# Antibody changes against a Desulfonema PIN domain protein

The target was a PIN domain-containing protein from Desulfonema: MNNNMENYLLDTNHCIYVINGIDKKTSRKTETEHKVIKKIKTIQSEIFISEVTLGELYFGAANSNRKEYNLKRIELFKQIIMPVTIDEDIWRLFGETKAMLRKRGKSIADMDLLIACTSRIFGFILVTNDKDFDVLPDDFLKENWAE

The starting antibody Fv, numbered sequentially along each chain, was: VH: EVQLVQSGAEVKKPGASVKVSCKASGYTSTSDFVYWVRQAPGQGLEWIGEILPGYTIKNFNEKFKSRATLTVDTSTSTAYLELSSLRSEDTAVYYCARYQRKHYWGQGTLVTVSS VL: DIQMTQSPSSLSASVGDRVTITCKASQNIEFFLAWFQQKPGKAPKGLIYSAKKLQSGVPSRFSGSGSGTDFTLTISSLQPEDFATYYCQQIDIDSITFGQGTKVEIK

Computed backbone of the complex, before any changes:
């Protein structure tokens, strides 16, 4: 199978699978966490996340019983992930896509749409197991690493 | 590009304290870890501790925990290591380093503890 | 505490040789391993982070591999400026640990 060098952008759930899967303080990992970690070990290219995802991760840490521990986990996770800023092209695509979905009677959470638009603008494959992304046009490339 | 510039060499007597500074310039972030390492003559690298300035999170090598103090002045982008109760075994080059993914190192500060 | 063991402690090589240095962790550290180069009288210089990712400005003859407990730094064709001491480093949530170093000397 001949694939181009593919770049991936993880959704927030897959980031959580990675963060929990590498956490040495838990003795048990879910099957999903094992699958996602195994896949990451095979990736030679950079793995990306949106800054929207960073915001969601920081909220999760701030809202947790172990804020400082979870903040450290996020900072360690960032060693293996490259955050992508949201620029004007991403915001323009966001507005256009949201309007198109509304005309079709479809919706997706704004944060999820920003993540997807980031992947689309950069030509990345969005890694997600959330079916809410299925409302997006086919040129939003997706893979599911949790299956 | 990050540059780390450390304070100059120090000569101390046993029982004294030393405070080494590490000023970052260029692109900087309060979410970068700052860690300290020492290298005694002819020896390898020994971690002292780390600080995450944005969160005031500190971790220490237990060997140094009772004698080492790590601080950061975010207004000047300067980190400090203070090591107290110095002994001749503390003679070493002291390095600061910063990382998020890539690692950047200061030039080192020689601290000599003479009897 | 996580121990990092490098092999060999030293080696002699000629310009153009392929050099391989190994680093073994006492526990699974996944891919949280970095490699550093240090020349006499100089500060360490970052080479590799996350086990295999090349730091900016580092020549492509350097590569890192491995995951879990066994890691390798490879220099595909040794150059005169590569004679130095090399260290591996692990980063855990509570600690940072270095290997003891590997001195690469000219033969």
């Amino acid at each position: 199978m001949n694939n181009n060098m593919e770049n991936y952008l993880l959704d927030t759930n897959h980031c959580i699978y990675v963060i929990n899967g590498i956490d040495k303080k838990t003795s048990r990992k879910t099957e999903t966490e094992h699958k996602v970690i195994k896949k990451i070990k095979t990736i030679q290219s950079e793995i990306f996340i949106s800054e929207v995802t960073l915001g969601e991760l920081y909220f999760g840490a701030a809202n947790s019983n172990r804020k400082e521990y979870n903040l450290k986990r996020i900072e360690l996770f960032k060693q293996i992930i490259m955050p992508v800023t949201i620029d004007e092209d991403i915001w323009r695509l966001f507005g256009e896509t949201k309007a198109m979905l509304r005309k079709r009677g479809k919706s997706i959470a704004d944060m999820d749409l920003l993540i997807a638009c980031t992947s689309r603008i950069f030509g990345f494959i969005l890694v997600t197991n959330d079916k809410d992304f299925d409302v997006l046009p086919d040129d939003f490339l997706k893979e599911n690493w949790a299956e | 590009e990050v540059q780390l510039v450390q304070s100059g060499a120090e000569v101390k007597k046993p029982g004294a304290s030393v405070k080494v500074s590490c000023k970052a310039s260029g692109y900087t972030s309060t979410s970068d870890f700052v860690y300290w390492v020492r290298q005694a003559p002819g020896q390898g690298l020994e971690w002292i501790g780390e600080i995450l300035p944005g969160y005031t999170i500190k971790n220490f090598n237990e060997k140094f925990k009772s004698r080492a103090t790590l601080t950061v002045d975010t207004s000047t982008s300067t980190a400090y290591l203070e090591l107290s109760s110095l002994r001749s075994e503390d003679t070493a080059v002291y390095y600061c380093a910063r990382y998020q993914r890539k690692h950047y190192w200061g030039q080192g500060t020689l601290v000599t503890v003479s009897s | 505490d996580i121990q990092m063991t490098q092999s060999p402690s030293s080696l002699s090589a000629s310009v153009g040789d392929r050099v391989t240095i190994t680093c073994k962790a006492s526990q699974n550290i996944e891919f949280f391993l970095a490699w550093f180069q240090q020349k006499p009288g100089k500060a360490p210089k970052g080479l590799i982070y996350s086990a295999k990712k090349l730091q900016s400005g580092v020549p492509s003859r350097f590569s890192g591999s491995g995951s879990g407990t066994d890691f390798t730094l490879t220099i595909s064709s040794l150059q005169p400026e590569d004679f130095a001491t090399y260290y591996c480093q692990q980063i855990d949530i509570d600690s940072i640990t270095f290997g003891q170093g590997t001195k690469v000397e000219i033969k």

All structures and effects here come from computational prediction, and real binding may differ.

## Charged contacts at K72 and E46

We began with heavy-chain E50K, which reversed the charge of a glutamate salt-bridged to the target's K72. Predicted affinity was about the same, so the parent, our best design so far, stayed. The lysine found no stable partner, while heavy-chain D32 picked up a salt bridge to target K78. The original bridge was apparently dispensable, or else compensated.

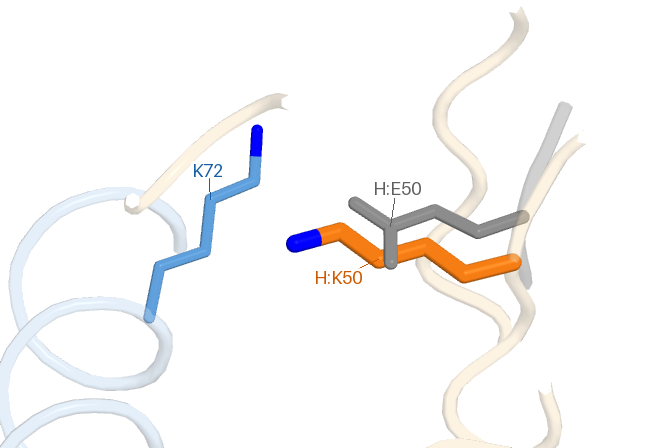
Heavy-chain E50K beside target K72, with the old side chain gray, the new one orange and the target blue. Only one of the repeated predictions is pictured each time, with dashes for its possible hydrogen bonds; the text counts only contacts that most of the models share.

Light-chain K53M replaced another salt-bridging residue, this one paired with target E46. The mutant ranked higher and became the parent. Methionine lay against target S45 and E46, and across the interface target K72 traded its bridge with heavy-chain E50 for a hydrogen bond with heavy-chain N59. Exposed salt bridges compete with water, so nonpolar contact may have been worth more here, though the rearrangement could also have contributed.

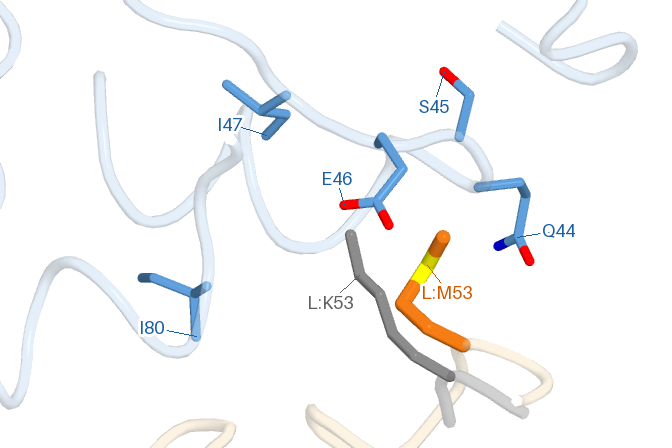
Light-chain K53M with target Q44, S45, E46, I47 and I80.

## The helix around K72

Light-chain I93 rested against Y69, K72 and R73 on a target helix, and I93V shortened it by one carbon. Predicted affinity fell. Valine still reached Y69 and K72, and added L76 and a backbone hydrogen bond to K72, but it lost R73. Heavy-chain N59 also let go of K72. The site probably needed a longer side chain.

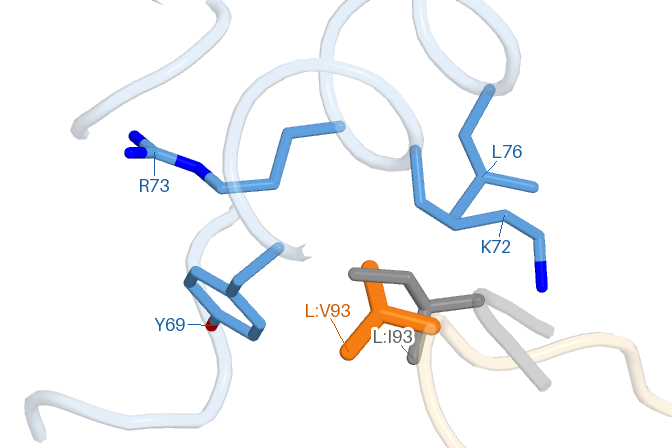
Light-chain I93V with target Y69, K72, R73 and L76.

What about that hydrogen bond from heavy-chain N59 to target K72? With N59S, the ranking was essentially unchanged, and the parent was kept. Serine made the bond too, suggesting that either small polar side chain could serve the lysine.

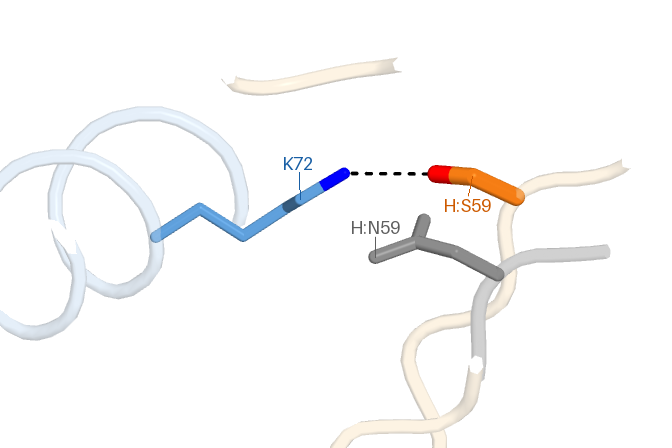
Heavy-chain N59S next to target K72.

## Around E46, K24 and Q79

In the light-chain framework, Y49 hydrogen-bonded to target E46, and Y49R put a positive charge there. This mutant ranked worse. On paper the chemistry looked good: arginine formed a salt bridge with E46 and a hydrogen bond to the backbone of target Q79. But heavy-chain R101 lost its packing against Q79, and N59 its bond to K72. Perhaps the rigid ring supported its neighbors in a way a flexible chain could not.

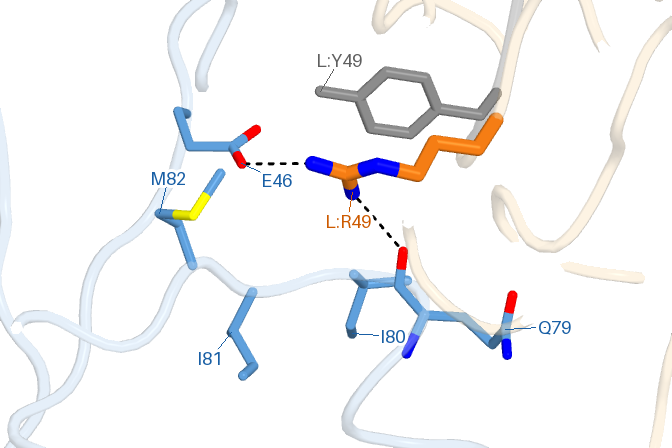
Light-chain Y49R with target E46, Q79, I80, I81 and M82.

Light-chain D92L exchanged an aspartate, which lay against target K24 and formed a salt bridge with it, for a hydrophobic residue of similar size. Predicted affinity was lower. Leucine only grazed target I22, K24 and L76, and neighboring light-chain I93 came away from Y69 and K72. A charge pair had seemingly been given up for very little packing.

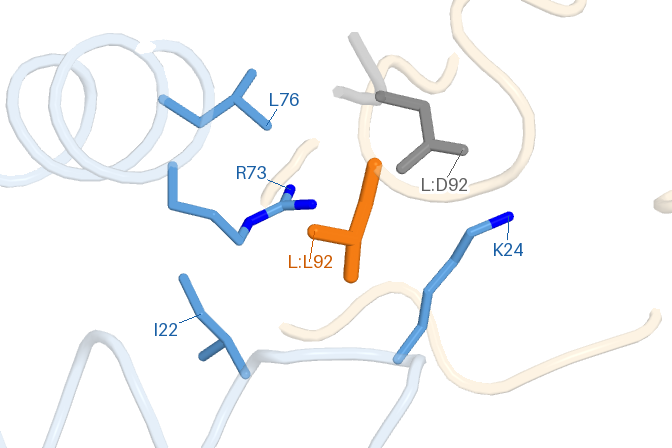
Light-chain D92L with target I22, K24, R73 and L76.

Over in CDR-H3, heavy-chain R101 leaned on target Q79 and M82 and hydrogen-bonded to the backbone of I81. R101G, which removed the side chain, was expected to hurt binding. Glycine just brushed Q79, and the M82 and I81 contacts were gone. The arginine's reach probably mattered, and glycine may also have loosened the loop.

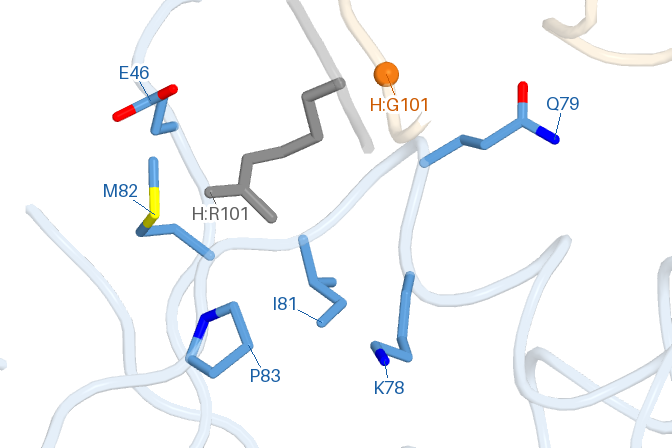
Heavy-chain R101G with target E46, K78, Q79, I81, M82 and P83.

We then returned to light-chain I93 and its contacts with target Y69, K72 and R73, this time with I93L. The mutant ranked level with the parent and was not carried forward. Leucine kept those partners and added L76. Set beside valine, this suggested that length, and with it access to R73, mattered more than where the side chain branched.

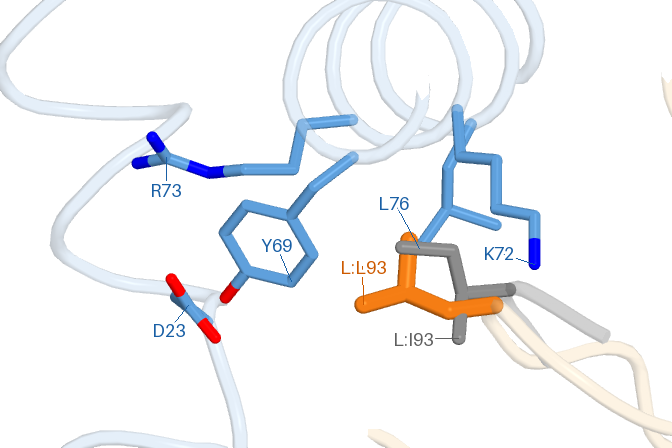
Light-chain I93L with target D23, Y69, K72, R73 and L76.

Light-chain Y49G took away the tyrosine's ring along with its hydrogen bond to target E46. Here predicted affinity fell. Glycine made no lasting contact, and although heavy-chain R101 now bridged to E46, N59 again released K72. Since neither arginine nor glycine could stand in, the likely requirement was tyrosine's combination of a flat ring and a neutral hydroxyl.

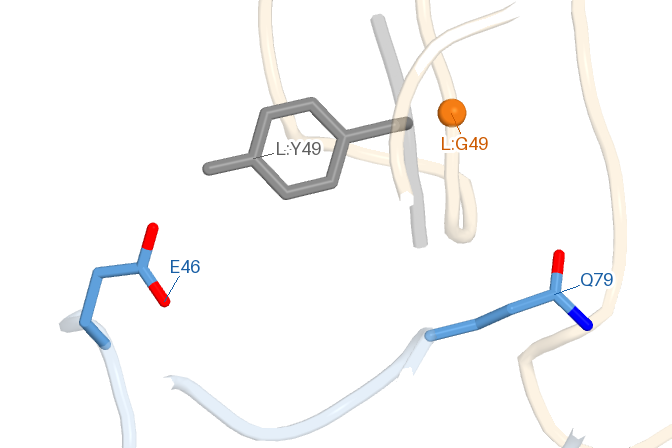
Light-chain Y49G with target E46 and Q79.

Heavy-chain R101K kept the positive charge of the arginine that touched target Q79, I81 and M82. It ranked lower. Lysine preserved the Q79 contact and the bond to the I81 backbone, but missed M82, just as glycine had. Elsewhere, heavy-chain I57 and N59 lost K72. Charge alone seemed insufficient, and arginine's broad, flat tip may have been what engaged the methionine.

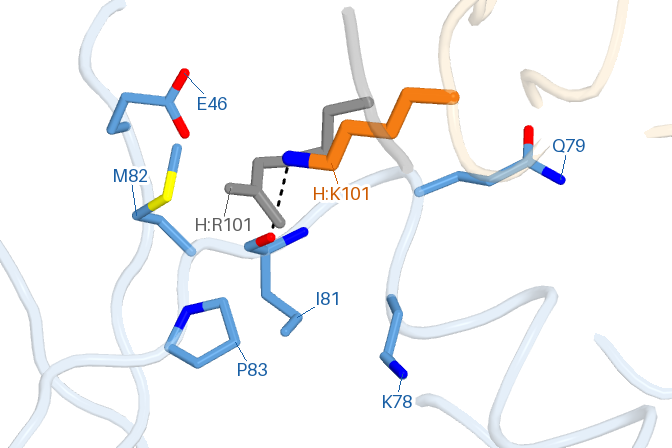
Heavy-chain R101K with target E46, K78, Q79, I81, M82 and P83.

## The surface from E75 to Q79

Heavy-chain F33, in CDR-H1, sat against target E75, and F33V swapped its ring for a small branched side chain. Predicted affinity rose, and this mutant became the parent. Valine itself had no consistent contact with the target, so we have to look at its neighbors. Heavy-chain L52 now met K72, P53 met E75, and I57 took over L71 from Y55. Removing the ring may have let CDR-H2 settle against the helix.

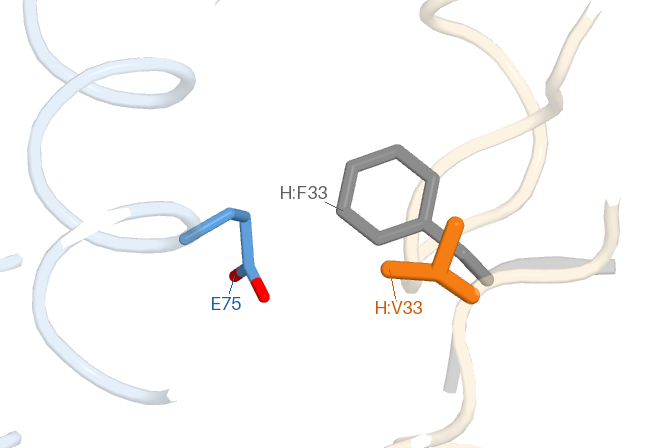
Heavy-chain F33V near target E75.

Light-chain I91T introduced a hydroxyl where isoleucine had rested on target Q79. Predicted affinity held about steady, and the parent stayed. Threonine hydrogen-bonded to Q79 through both side chain and backbone, and heavy-chain Y99 bonded to it too, while light-chain D92 lost its packing against K24. The new bonds may merely have repaid the lost packing and the cost of displacing water.

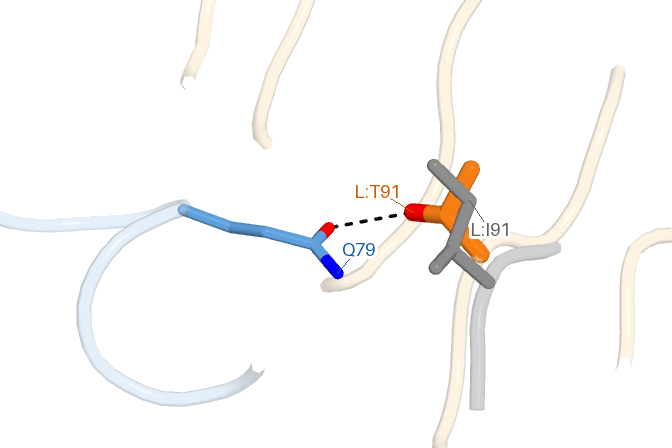
Light-chain I91T beside target Q79.

Heavy-chain S31 only skimmed target K78. Lengthening it with S31N left the ranking much as it was, and the change was not kept. Asparagine made the same glancing contact, so the position was probably too peripheral for this swap to matter.

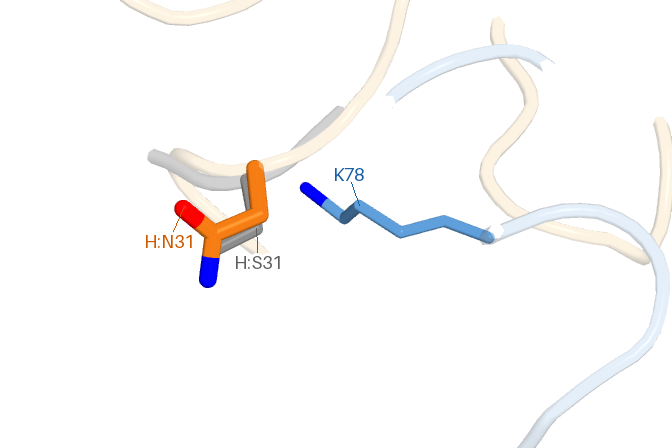
Heavy-chain S31N near target K78.

## The helix around K41

Light-chain F31, in CDR-L1, touched target I40, K41 and I80, and F31L replaced its ring with an aliphatic side chain. The mutant ranked better and became the parent. Leucine retained only the K41 contact, so the contacts do not explain the gain. Possibly the ring had been a tight fit.

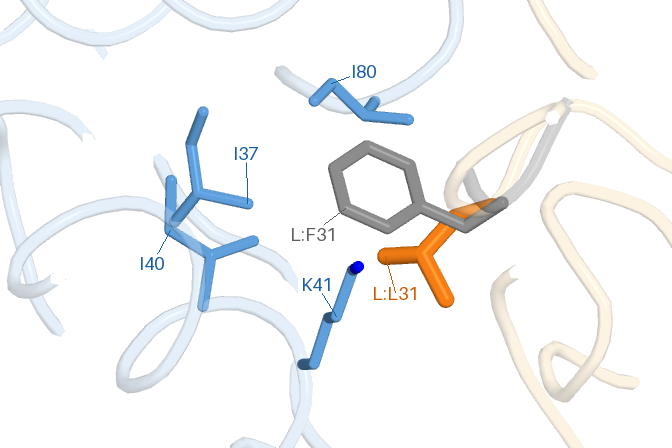
Light-chain F31L with target I37, I40, K41 and I80.

## What the predictions favored

The best design carried light-chain K53M, heavy-chain F33V and light-chain F31L. It ranked far better than the start, with a confidently predicted interface.

Its sequence was: VH: EVQLVQSGAEVKKPGASVKVSCKASGYTSTSDVVYWVRQAPGQGLEWIGEILPGYTIKNFNEKFKSRATLTVDTSTSTAYLELSSLRSEDTAVYYCARYQRKHYWGQGTLVTVSS VL: DIQMTQSPSSLSASVGDRVTITCKASQNIELFLAWFQQKPGKAPKGLIYSAKMLQSGVPSRFSGSGSGTDFTLTISSLQPEDFATYYCQQIDIDSITFGQGTKVEIK

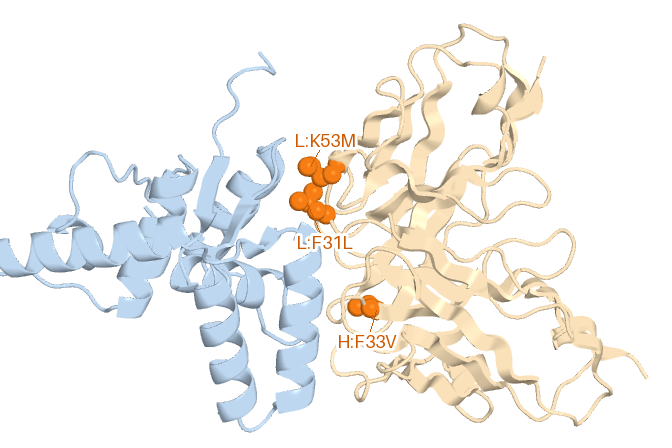
The final complex, with the target pale blue, the binder pale orange and side chains that differ from the start as orange spheres.

So what did this target want? The predictions favored arginine at heavy-chain 101, reaching target Q79 and M82, and tyrosine at light-chain 49, bonding to E46. They favored aspartate at light-chain 92 opposite K24, isoleucine or leucine at light-chain 93 along Y69, K72 and R73, and asparagine or serine at heavy-chain 59 for K72. Light-chain F32 against I22, L76, Q79 and I80, and light-chain E30 and K52 around K41, also carried the modelled interface, but went untested.

Methionine was preferred to lysine at light-chain 53, and smaller aliphatic residues to phenylalanine at heavy-chain 33 and light-chain 31. The things to avoid were shortening heavy-chain 101 or light-chain 93, replacing light-chain Y49 with arginine or glycine, and making light-chain 92 hydrophobic. Above all, the predictions favored fit over added bonds: several lower-ranked mutants gained salt bridges, whereas giving one up, or trimming a ring, could raise predicted affinity.